# Fitting a nanobody to the helical face of an ArsR family regulator

A surface that mixes charged and nonpolar side chains poses a problem of balance. Burying hydrocarbon is favorable, but a charge stripped of water needs a partner in return. The target here, a DNA-binding ArsR family transcriptional regulator from Pseudomonadota, presented such a surface, largely helical, to a nanobody. All structures and outcomes below were computed from modelled interfaces, not measured.

Target sequence: MTQLQVRRTEAANACIEVLDTAFFNALCEPVRVQLVRALVLQGEADIQTIAAGFKQDRSVISRHLQVLEKAGIVFSTKTGRHQIFQLNGPEIVERMEAMLRLMRTLVPICCPGR

Starting nanobody: QVQLVESGGGLVQAGGSLRLSCAASGRTFSRYNMGWFRQAPGKEREFVAAISSDGGRTYYADSVKGRFTISRDNAKNTVYLQMNSLKPEDTAVYYCAAGYGGISSGLFGVLVTYWGQGTQVTVSS

Predicted complex (target, then binder):
Amino acid sequence: MTQLQVRRTEAANACIEVLDTAFFNALCEPVRVQLVRALVLQGEADIQTIAAGFKQDRSVISRHLQVLEKAGIVFSTKTGRHQIFQLNGPEIVERMEAMLRLMRTLVPICCPGR
Amino acid sequence: QVQLVESGGGLVQAGGSLRLSCAASGRTFSRYNMGWFRQAPGKEREFVAAISSDGGRTYYADSVKGRFTISRDNAKNTVYLQMNSLKPEDTAVYYCAAGYGGISSGLFGVLVTYWGQGTQVTVSS
Repeated sequence: MTQLQVRRTEAANACIEVLDTAFFNALCEPVRVQLVRALVLQGEADIQTIAAGFKQDRSVISRHLQVLEKAGIVFSTKTGRHQIFQLNGPEIVERMEAMLRLMRTLVPICCPGR
Repeated sequence: QVQLVESGGGLVQAGGSLRLSCAASGRTFSRYNMGWFRQAPGKEREFVAAISSDGGRTYYADSVKGRFTISRDNAKNTVYLQMNSLKPEDTAVYYCAAGYGGISSGLFGVLVTYWGQGTQVTVSS
């Protein structure tokens, strides 16, 4: 096997591992994208405030927020009896930067002359 | 935001064993894949082992397969490297690493976000 073939195999495997992640899966649902938009607009909010802007009931919204939280896209804090949700901007940026570093490493391997 | 502190290095005779530990600070430890790299004087830092965030997958450099075991304890925010059957060529500074993405490729090092300060392992013949 040539060194180029070995490098291309490594690149193909790395692409799958980067793209098949909980982070991207969490954002592949339209309602979760709209939840992210809502938090951008509001800064922070409890579940009742967030859910008021959606057709889905509170239990469905809560489940989607949990998916986003497990993926590190949002986080929550408890203030009194309320759970307040916010975007986890620093972790989102950190993850995107790591993905960009990988993609820049892969471009010369997968896409010669580009 | 995440600090990694290695311990457990030292001097050991060939054929001996050491267990390295890496303590992580921060409440996002369970989302990182963790790994160990090593660097001998005058050489490039090289991959040793990695473990997925849930502990379900491990990968090893060919030079350490069957001798080294990586594990993690997410309740203690700690990753371990059990090193058995040590050889003089294992002599290096060992670095703990934390990153995102996959661990099954030779490219895990590109995905590393945080590095520890390193701990010296010296294997005498």

Numbering runs sequentially along each chain rather than by an antibody convention. Every substitution was in the binder's CDR1 or CDR3 loop. Each mutant was built on, and compared with, the current lead, the best design up to that point.

## 1. I103N/S104D/V110I

The starting nanobody had no dependable binding geometry, so these CDR3 residues had no assignable contacts. With I103N/S104D/V110I, it was predicted to bind the target less readily. The mutant's placement was also uncertain, leaving no structural explanation, and the starting design stayed.

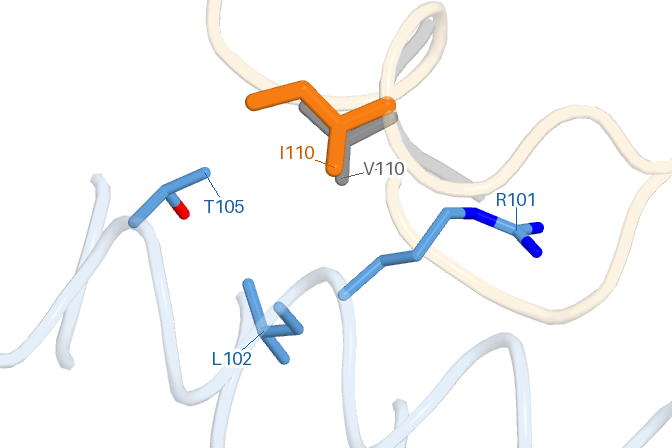
V110I is shown near target R101, L102 and T105, with the old side chain gray, the new one orange and target residues blue, as in all close-ups. In every panel, a dashed line is a polar contact in that particular model; a bond that most other predictions lack is treated as absent in the text.

## 2. R31S

In CDR1, R31, also without known partners, became serine. The predicted outcome was a loss of affinity, and the mutant was dropped. The model again could not place the binder, so the result suggested only that arginine's charge or reach was useful.

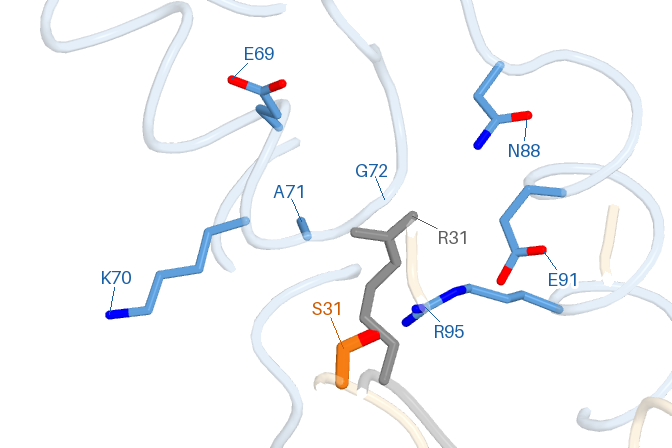
R31S is shown with target G72, N88, E91 and R95.

## 3. T28G/S104M

T28 in CDR1 and S104 in CDR3 likewise had no established contacts. According to the model, T28G/S104M likely enhanced binding, and it became the current lead. A definite binding geometry now emerged, in which G28 made no lasting contact and M104 grazed target E17. So little contact hardly explained the gain, and neither substitution could be credited alone.

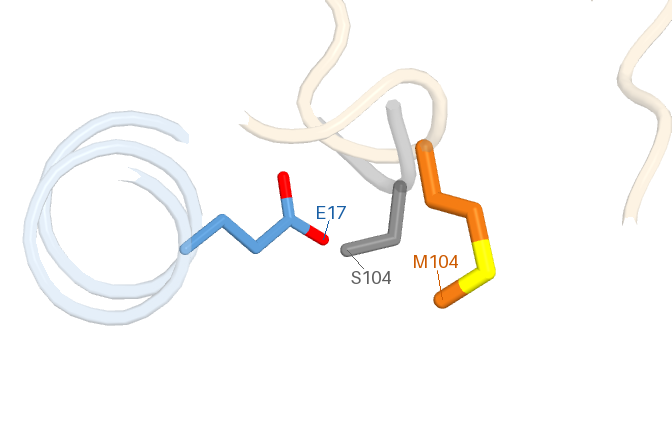
S104M is shown beside target E17.

## 4. T113S

CDR3 residue T113 rested against target E94. Benchmarked against the current lead, T113S ranked about equally for predicted binding and was not adopted. Serine still touched E94 and also hydrogen-bonded to it, but binder Y100 lost its own hydrogen bond to that glutamate. One donor may simply have replaced another.

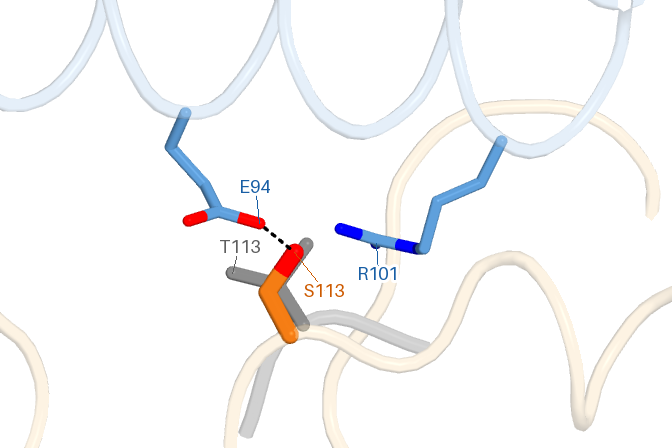
T113S is shown with target E94 and R101.

## 5. L107F

In CDR3, L107 lay against target A14. Next to the current lead, L107F was predicted to bind about equally well, so leucine remained. The phenyl ring spread across target E10, A11, A14, L102, T105, L106 and I109. This largely nonpolar patch evidently had room for a ring, although the wider contact brought no clear gain.

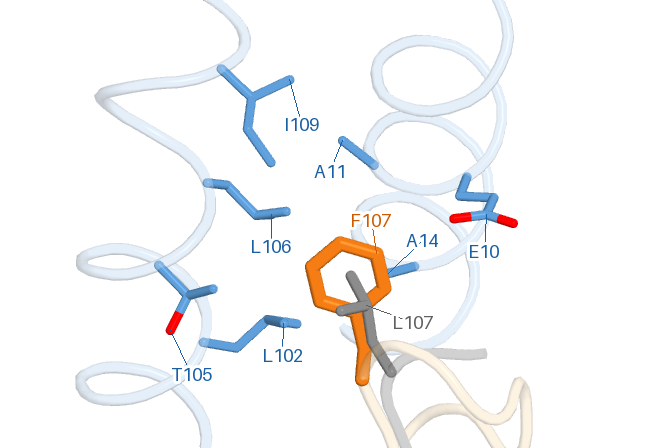
L107F is shown among target E10, A14, L102, T105, L106 and I109.

## 6. Y100R/V112M

Binder Y100 lay against target E94 and R95 and hydrogen-bonded to E94, while the backbone of V112 bonded to target R101. For Y100R/V112M, predicted binding deteriorated sharply, and the mutant was discarded. It no longer docked convincingly. Losing the ring and bringing a positive charge near R95 may have been costly, though methionine could also have disturbed the loop.

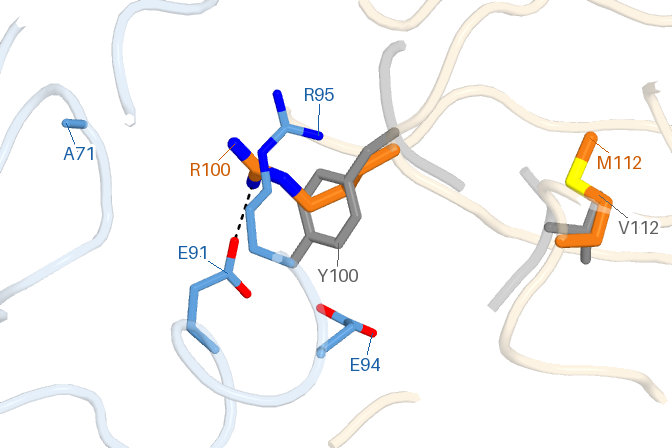
The Y100R/V112M mutant is shown near target E91, E94 and R95.

## 7. R31Y/S105G/L111W

Binder R31 touched target G72 and formed a salt bridge with E91. In CDR3, S105 had no regular partner, and L111 nestled against target V18, A98 and L102. Carrying R31Y/S105G/L111W, the binder was predicted to bind far less readily, and the lead stood. No reliable complex emerged. Tyrosine could not supply the ion pair and tryptophan may have been too bulky, but these effects were inseparable from that of glycine.

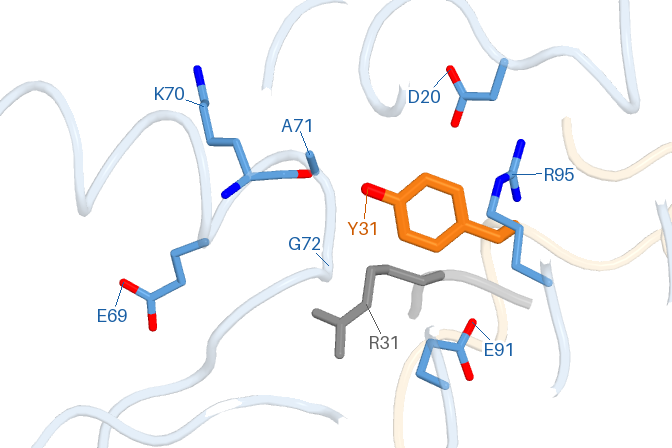
R31Y is shown with target G72, E91 and R95.

## 8. Y100K/G101L

This mutant replaced Y100, the binder's ring against target E94 and R95, and G101, which skimmed target E17 and V18. The prediction was a large loss of affinity, so neither substitution was kept. The binding geometry became uncertain. Lysine, like arginine before it, traded a ring for a cation near R95, while leucine added bulk where there may have been little room.

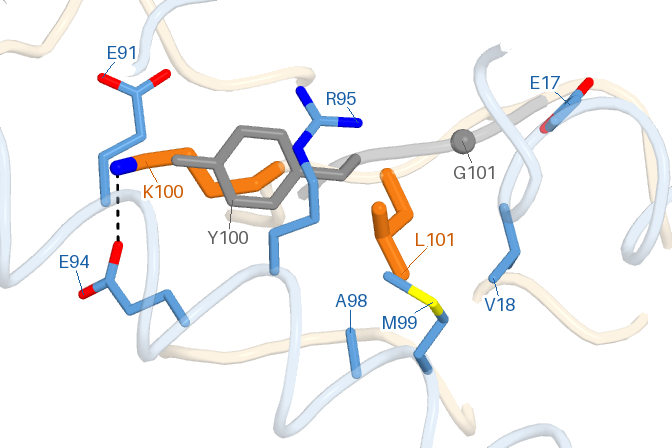
Y100K/G101L is shown with target E17, V18, E94 and R95.

## 9. G101K/I103K/M104Y

Binder G101, I103 and M104 all brushed target E17, with G101 also near V18. By the model's account, G101K/I103K/M104Y likely diminished binding greatly, and it was set aside. The binder could not be positioned with confidence. Lysines near a glutamate might look complementary, but crowding or an altered loop shape may have outweighed any attraction.

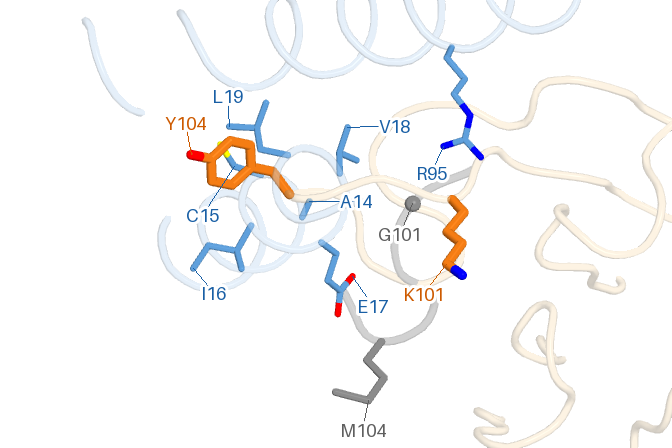
G101K and M104Y, laid onto the earlier design's pose, are shown near target A14, E17 and V18.

## 10. R27V/I103R/S105Y

In CDR1, R27 leaned on target F75; in CDR3, I103 grazed target E17 and S105 had no consistent contact. Compared with the current lead, R27V/I103R/S105Y ranked lower for predicted binding and was not retained. No trustworthy geometry remained to show why. Valine was plausibly too short to reach F75, though either CDR3 substitution could have contributed.

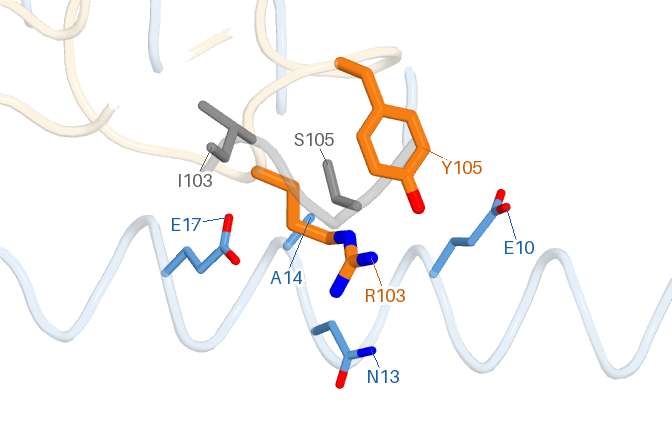
I103R and S105Y are shown with target E10, N13, A14 and E17.

## 11. Y100F/L107Y/L111V

Binder Y100 lay on target E94 and R95 with a hydrogen bond to E94, L107 touched A14, and L111 met V18, A98 and L102. Next to the current lead, Y100F/L107Y/L111V was predicted to bind better, and it took over as lead.

F100 gave up the hydrogen bond but lay against target E91, E94 and R95, presumably using their hydrocarbon stems. Y107 covered target E10, A14, L102, T105 and L106, and the smaller V111 kept A98 and L102. Improved nonpolar fit was a plausible cause, but it could not be assigned to one substitution, particularly as a ring at 107 had earlier been neutral.

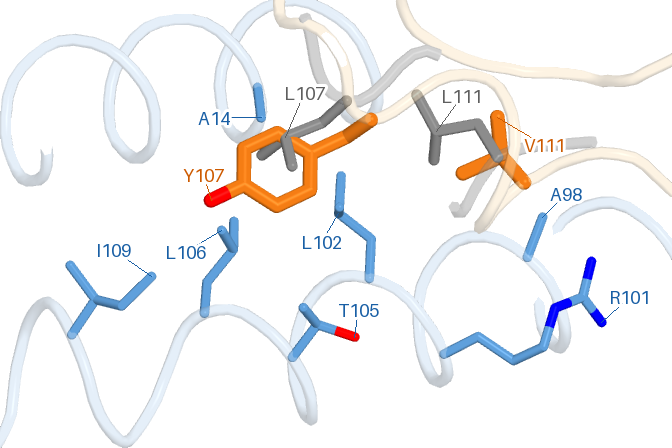
L107Y and L111V are shown with target A14, A98, L102, T105 and L106.

## 12. T113S

In the new lead, binder T113 still rested on target E94. For T113S, binding probably persisted unchanged in the model, and threonine stayed. Serine made only glancing contact with target E94 and R101. In both backgrounds, threonine's methyl group appeared to matter little.

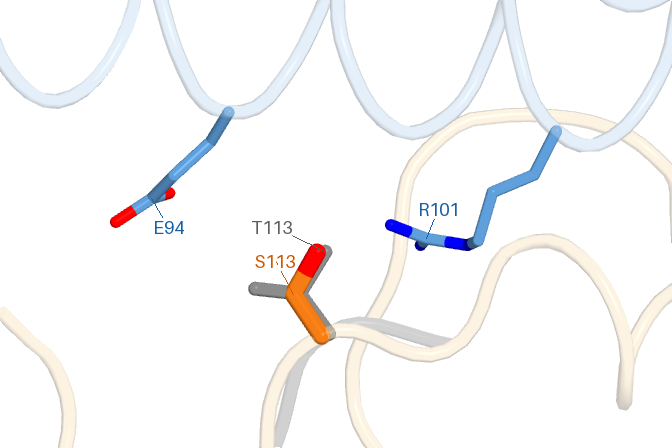
T113S is shown alongside target E94 and R101.

## 13. M104R/S105A

The backbone of binder M104 now hydrogen-bonded to target E17, and S105 touched A14. With M104R/S105A, the binder was expected to bind much as before, so the lead was unchanged. R104 formed a salt bridge with target E10 and lay along N13 and E17. However, A105 had no stable contact and binder V111 lost touch with target L102, which may have offset the new ion pair.

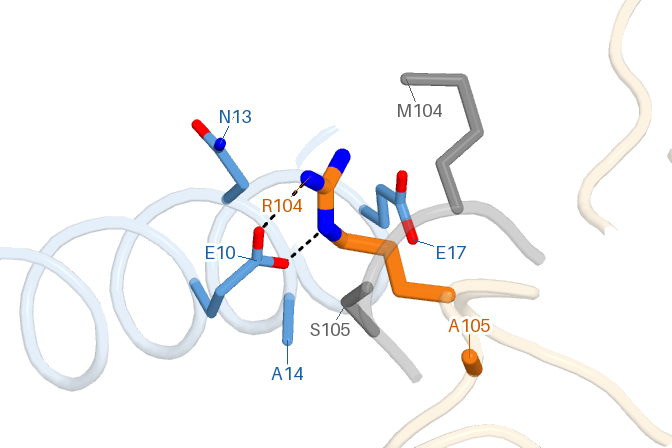
M104R/S105A is shown with target E10, N13, A14 and E17.

## 14. F100M/G102E/V112D

Binder F100 covered target E91, E94 and R95, G102 skimmed E17 and V18, and the V112 backbone bonded to R101. The predicted result of F100M/G102E/V112D was a severe loss of affinity, and it was rejected. The model found no convincing placement. A glutamate beside target E17 could have been repelled, while losing the ring or charging position 112 could have unsettled the loop.

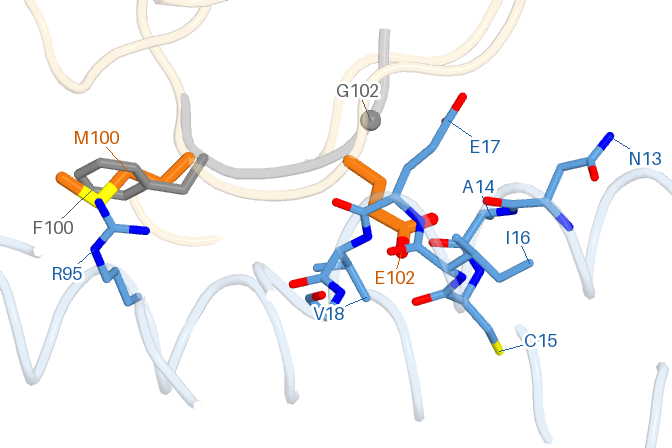
F100M and G102E, laid onto the earlier design's pose, are shown near target E17, V18 and R95.

## 15. R31W/F100Y/Y114L

Binder R31 touched target G72 and paired with E91, despite the like charge of R95 nearby. F100 lay on target E91, E94 and R95, and Y114 in CDR3 touched and hydrogen-bonded to E94. The model indicated that R31W/F100Y/Y114L likely weakened binding greatly, and it was not carried forward.

W31 met target G72, N88 and E91, and binder Y100 and Y32 both hydrogen-bonded to E91. L114 lost steady contact, while binder V111 and T113 came away from target A98 and E94, respectively. Neutral donors may have been poor replacements for the salt bridge, consistent with the earlier losses at position 31, though the other changes clouded that inference.

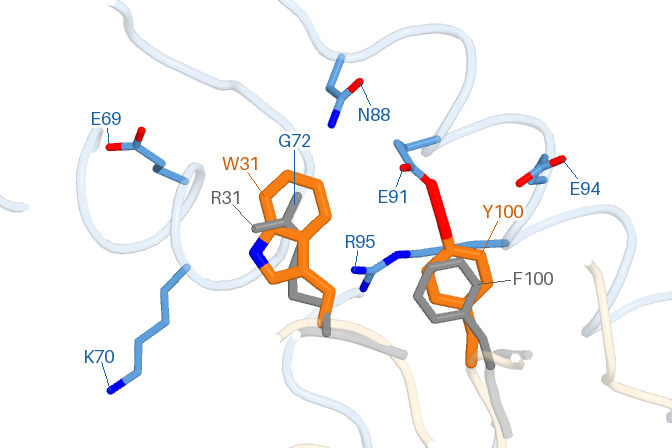
R31W and F100Y are shown with target G72, N88, E91, E94 and R95.

## 16. Y32R

In CDR1, Y32 hydrogen-bonded to target E94. Benchmarked against the current lead, Y32R ranked higher for predicted binding and replaced it. R32 formed a salt bridge with E94, while binder Y114 lost its hydrogen bond there and V111 lost contact with target L102. The gain belonged to this substitution alone, probably because a cation suited the carboxylate better than a neutral hydroxyl did.

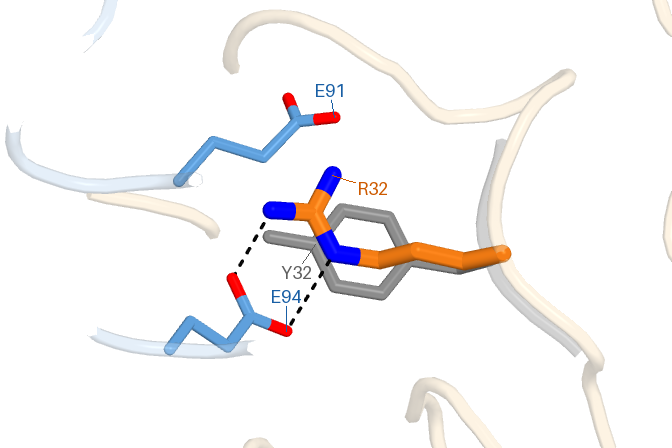
Y32R is shown with target E91 and E94.

## 17. Y114A

Binder Y114 still leaned against target E94. Next to the current lead, Y114A was predicted to bind about equally well, and tyrosine was retained. Alanine made no persistent contact, but binder R32 gained a salt bridge with target E91 and T113 a hydrogen bond to E94. These neighbors may have compensated for the missing ring.

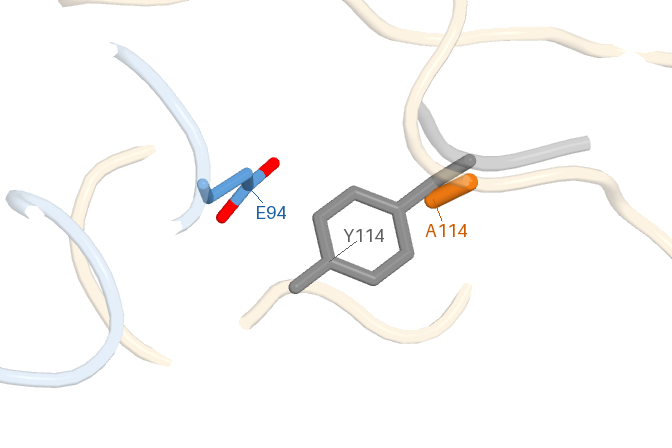
Y114A is shown beside target E94.

## 18. G101N

Binder G101 lightly touched target E17 and V18. For G101N, predicted binding deteriorated, so glycine stayed. Asparagine grazed the same residues and target A98, and the contacts did not explain the loss. Together with the leucine and lysine mutants, it suggested a need for glycine's small size or backbone freedom.

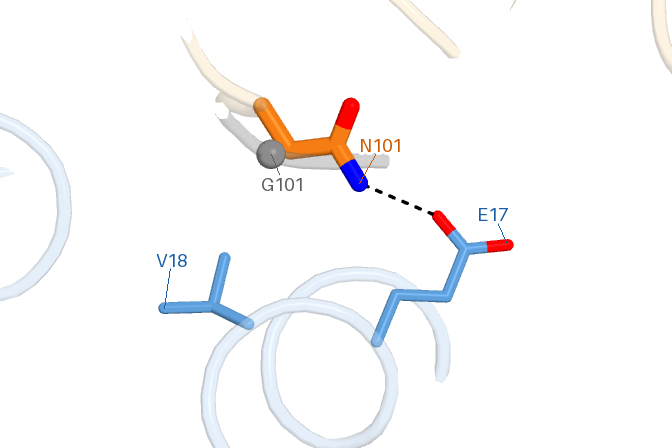
G101N is shown with target E17 and V18.

## 19. R32K/Y114F

Binder R32 formed a salt bridge with target E94, against which Y114 also rested. With R32K/Y114F, the binder was predicted to bind less readily, and the mutant was dropped. K32 kept the bridge, F114 kept its contact, and binder T113 gained a hydrogen bond to E94, so the contacts revealed no obvious defect. Since position 114 had tolerated alanine, suspicion fell on lysine, which lacks arginine's broad hydrogen-bonding group, though it was not tested alone.

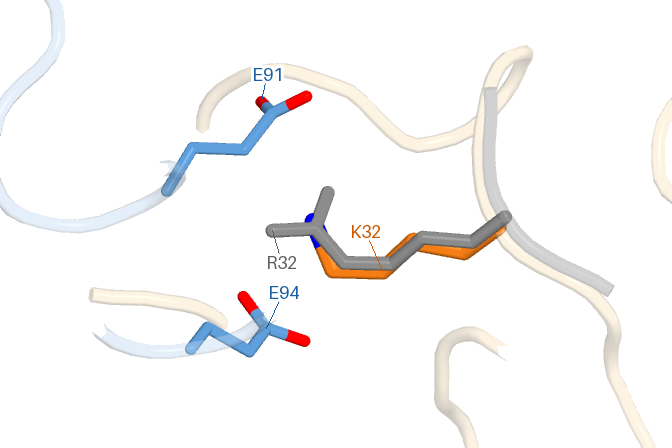
R32K is shown with target E91 and E94.

## The resulting design

The best design overall was mutant 16, carrying T28G/Y32R/Y100F/S104M/L107Y/L111V. It was predicted to bind far better than the starting nanobody, with moderate confidence in its modelled interface.

Final sequence: QVQLVESGGGLVQAGGSLRLSCAASGRGFSRRNMGWFRQAPGKEREFVAAISSDGGRTYYADSVKGRFTISRDNAKNTVYLQMNSLKPEDTAVYYCAAGFGGIMSGYFGVVVTYWGQGTQVTVSS

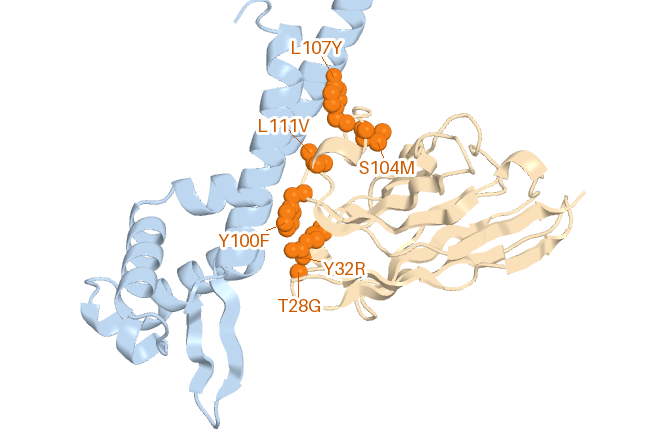
The whole final complex is shown with the target pale blue, the binder pale orange and side chains that differ from the start as orange spheres.

## What this target asks of a binder

The predictions favored arginines at binder positions 31 and 32, paired with target E91 and E94, while binder R27 rested on target F75. In CDR3, they favored a ring at 100 against target E91, E94 and R95, and accommodated another at 107 on the patch around A14, L102, T105 and L106. Phenylalanine and tyrosine at these respective positions helped only as a set with valine at 111.

Elsewhere, the backbones of binder V110 and V112 and residue T113 hydrogen-bonded to target R101, which argued for preserving the shape of that stretch. Binder M104 and S105 met target E17, with S105 also touching A14. Positions 104, 105, 113 and 114 each tolerated some change.

The predictions disfavored replacing R31 or G101. With less certainty, because substitutions came together, they also disfavored lysine at 32, nonaromatic residues at 100, polar or charged residues at 102 and 103, tryptophan at 111, and replacing V112. Extra contacts alone did not assure a predicted gain, and the clearest single improvement came from pairing an arginine with target E94.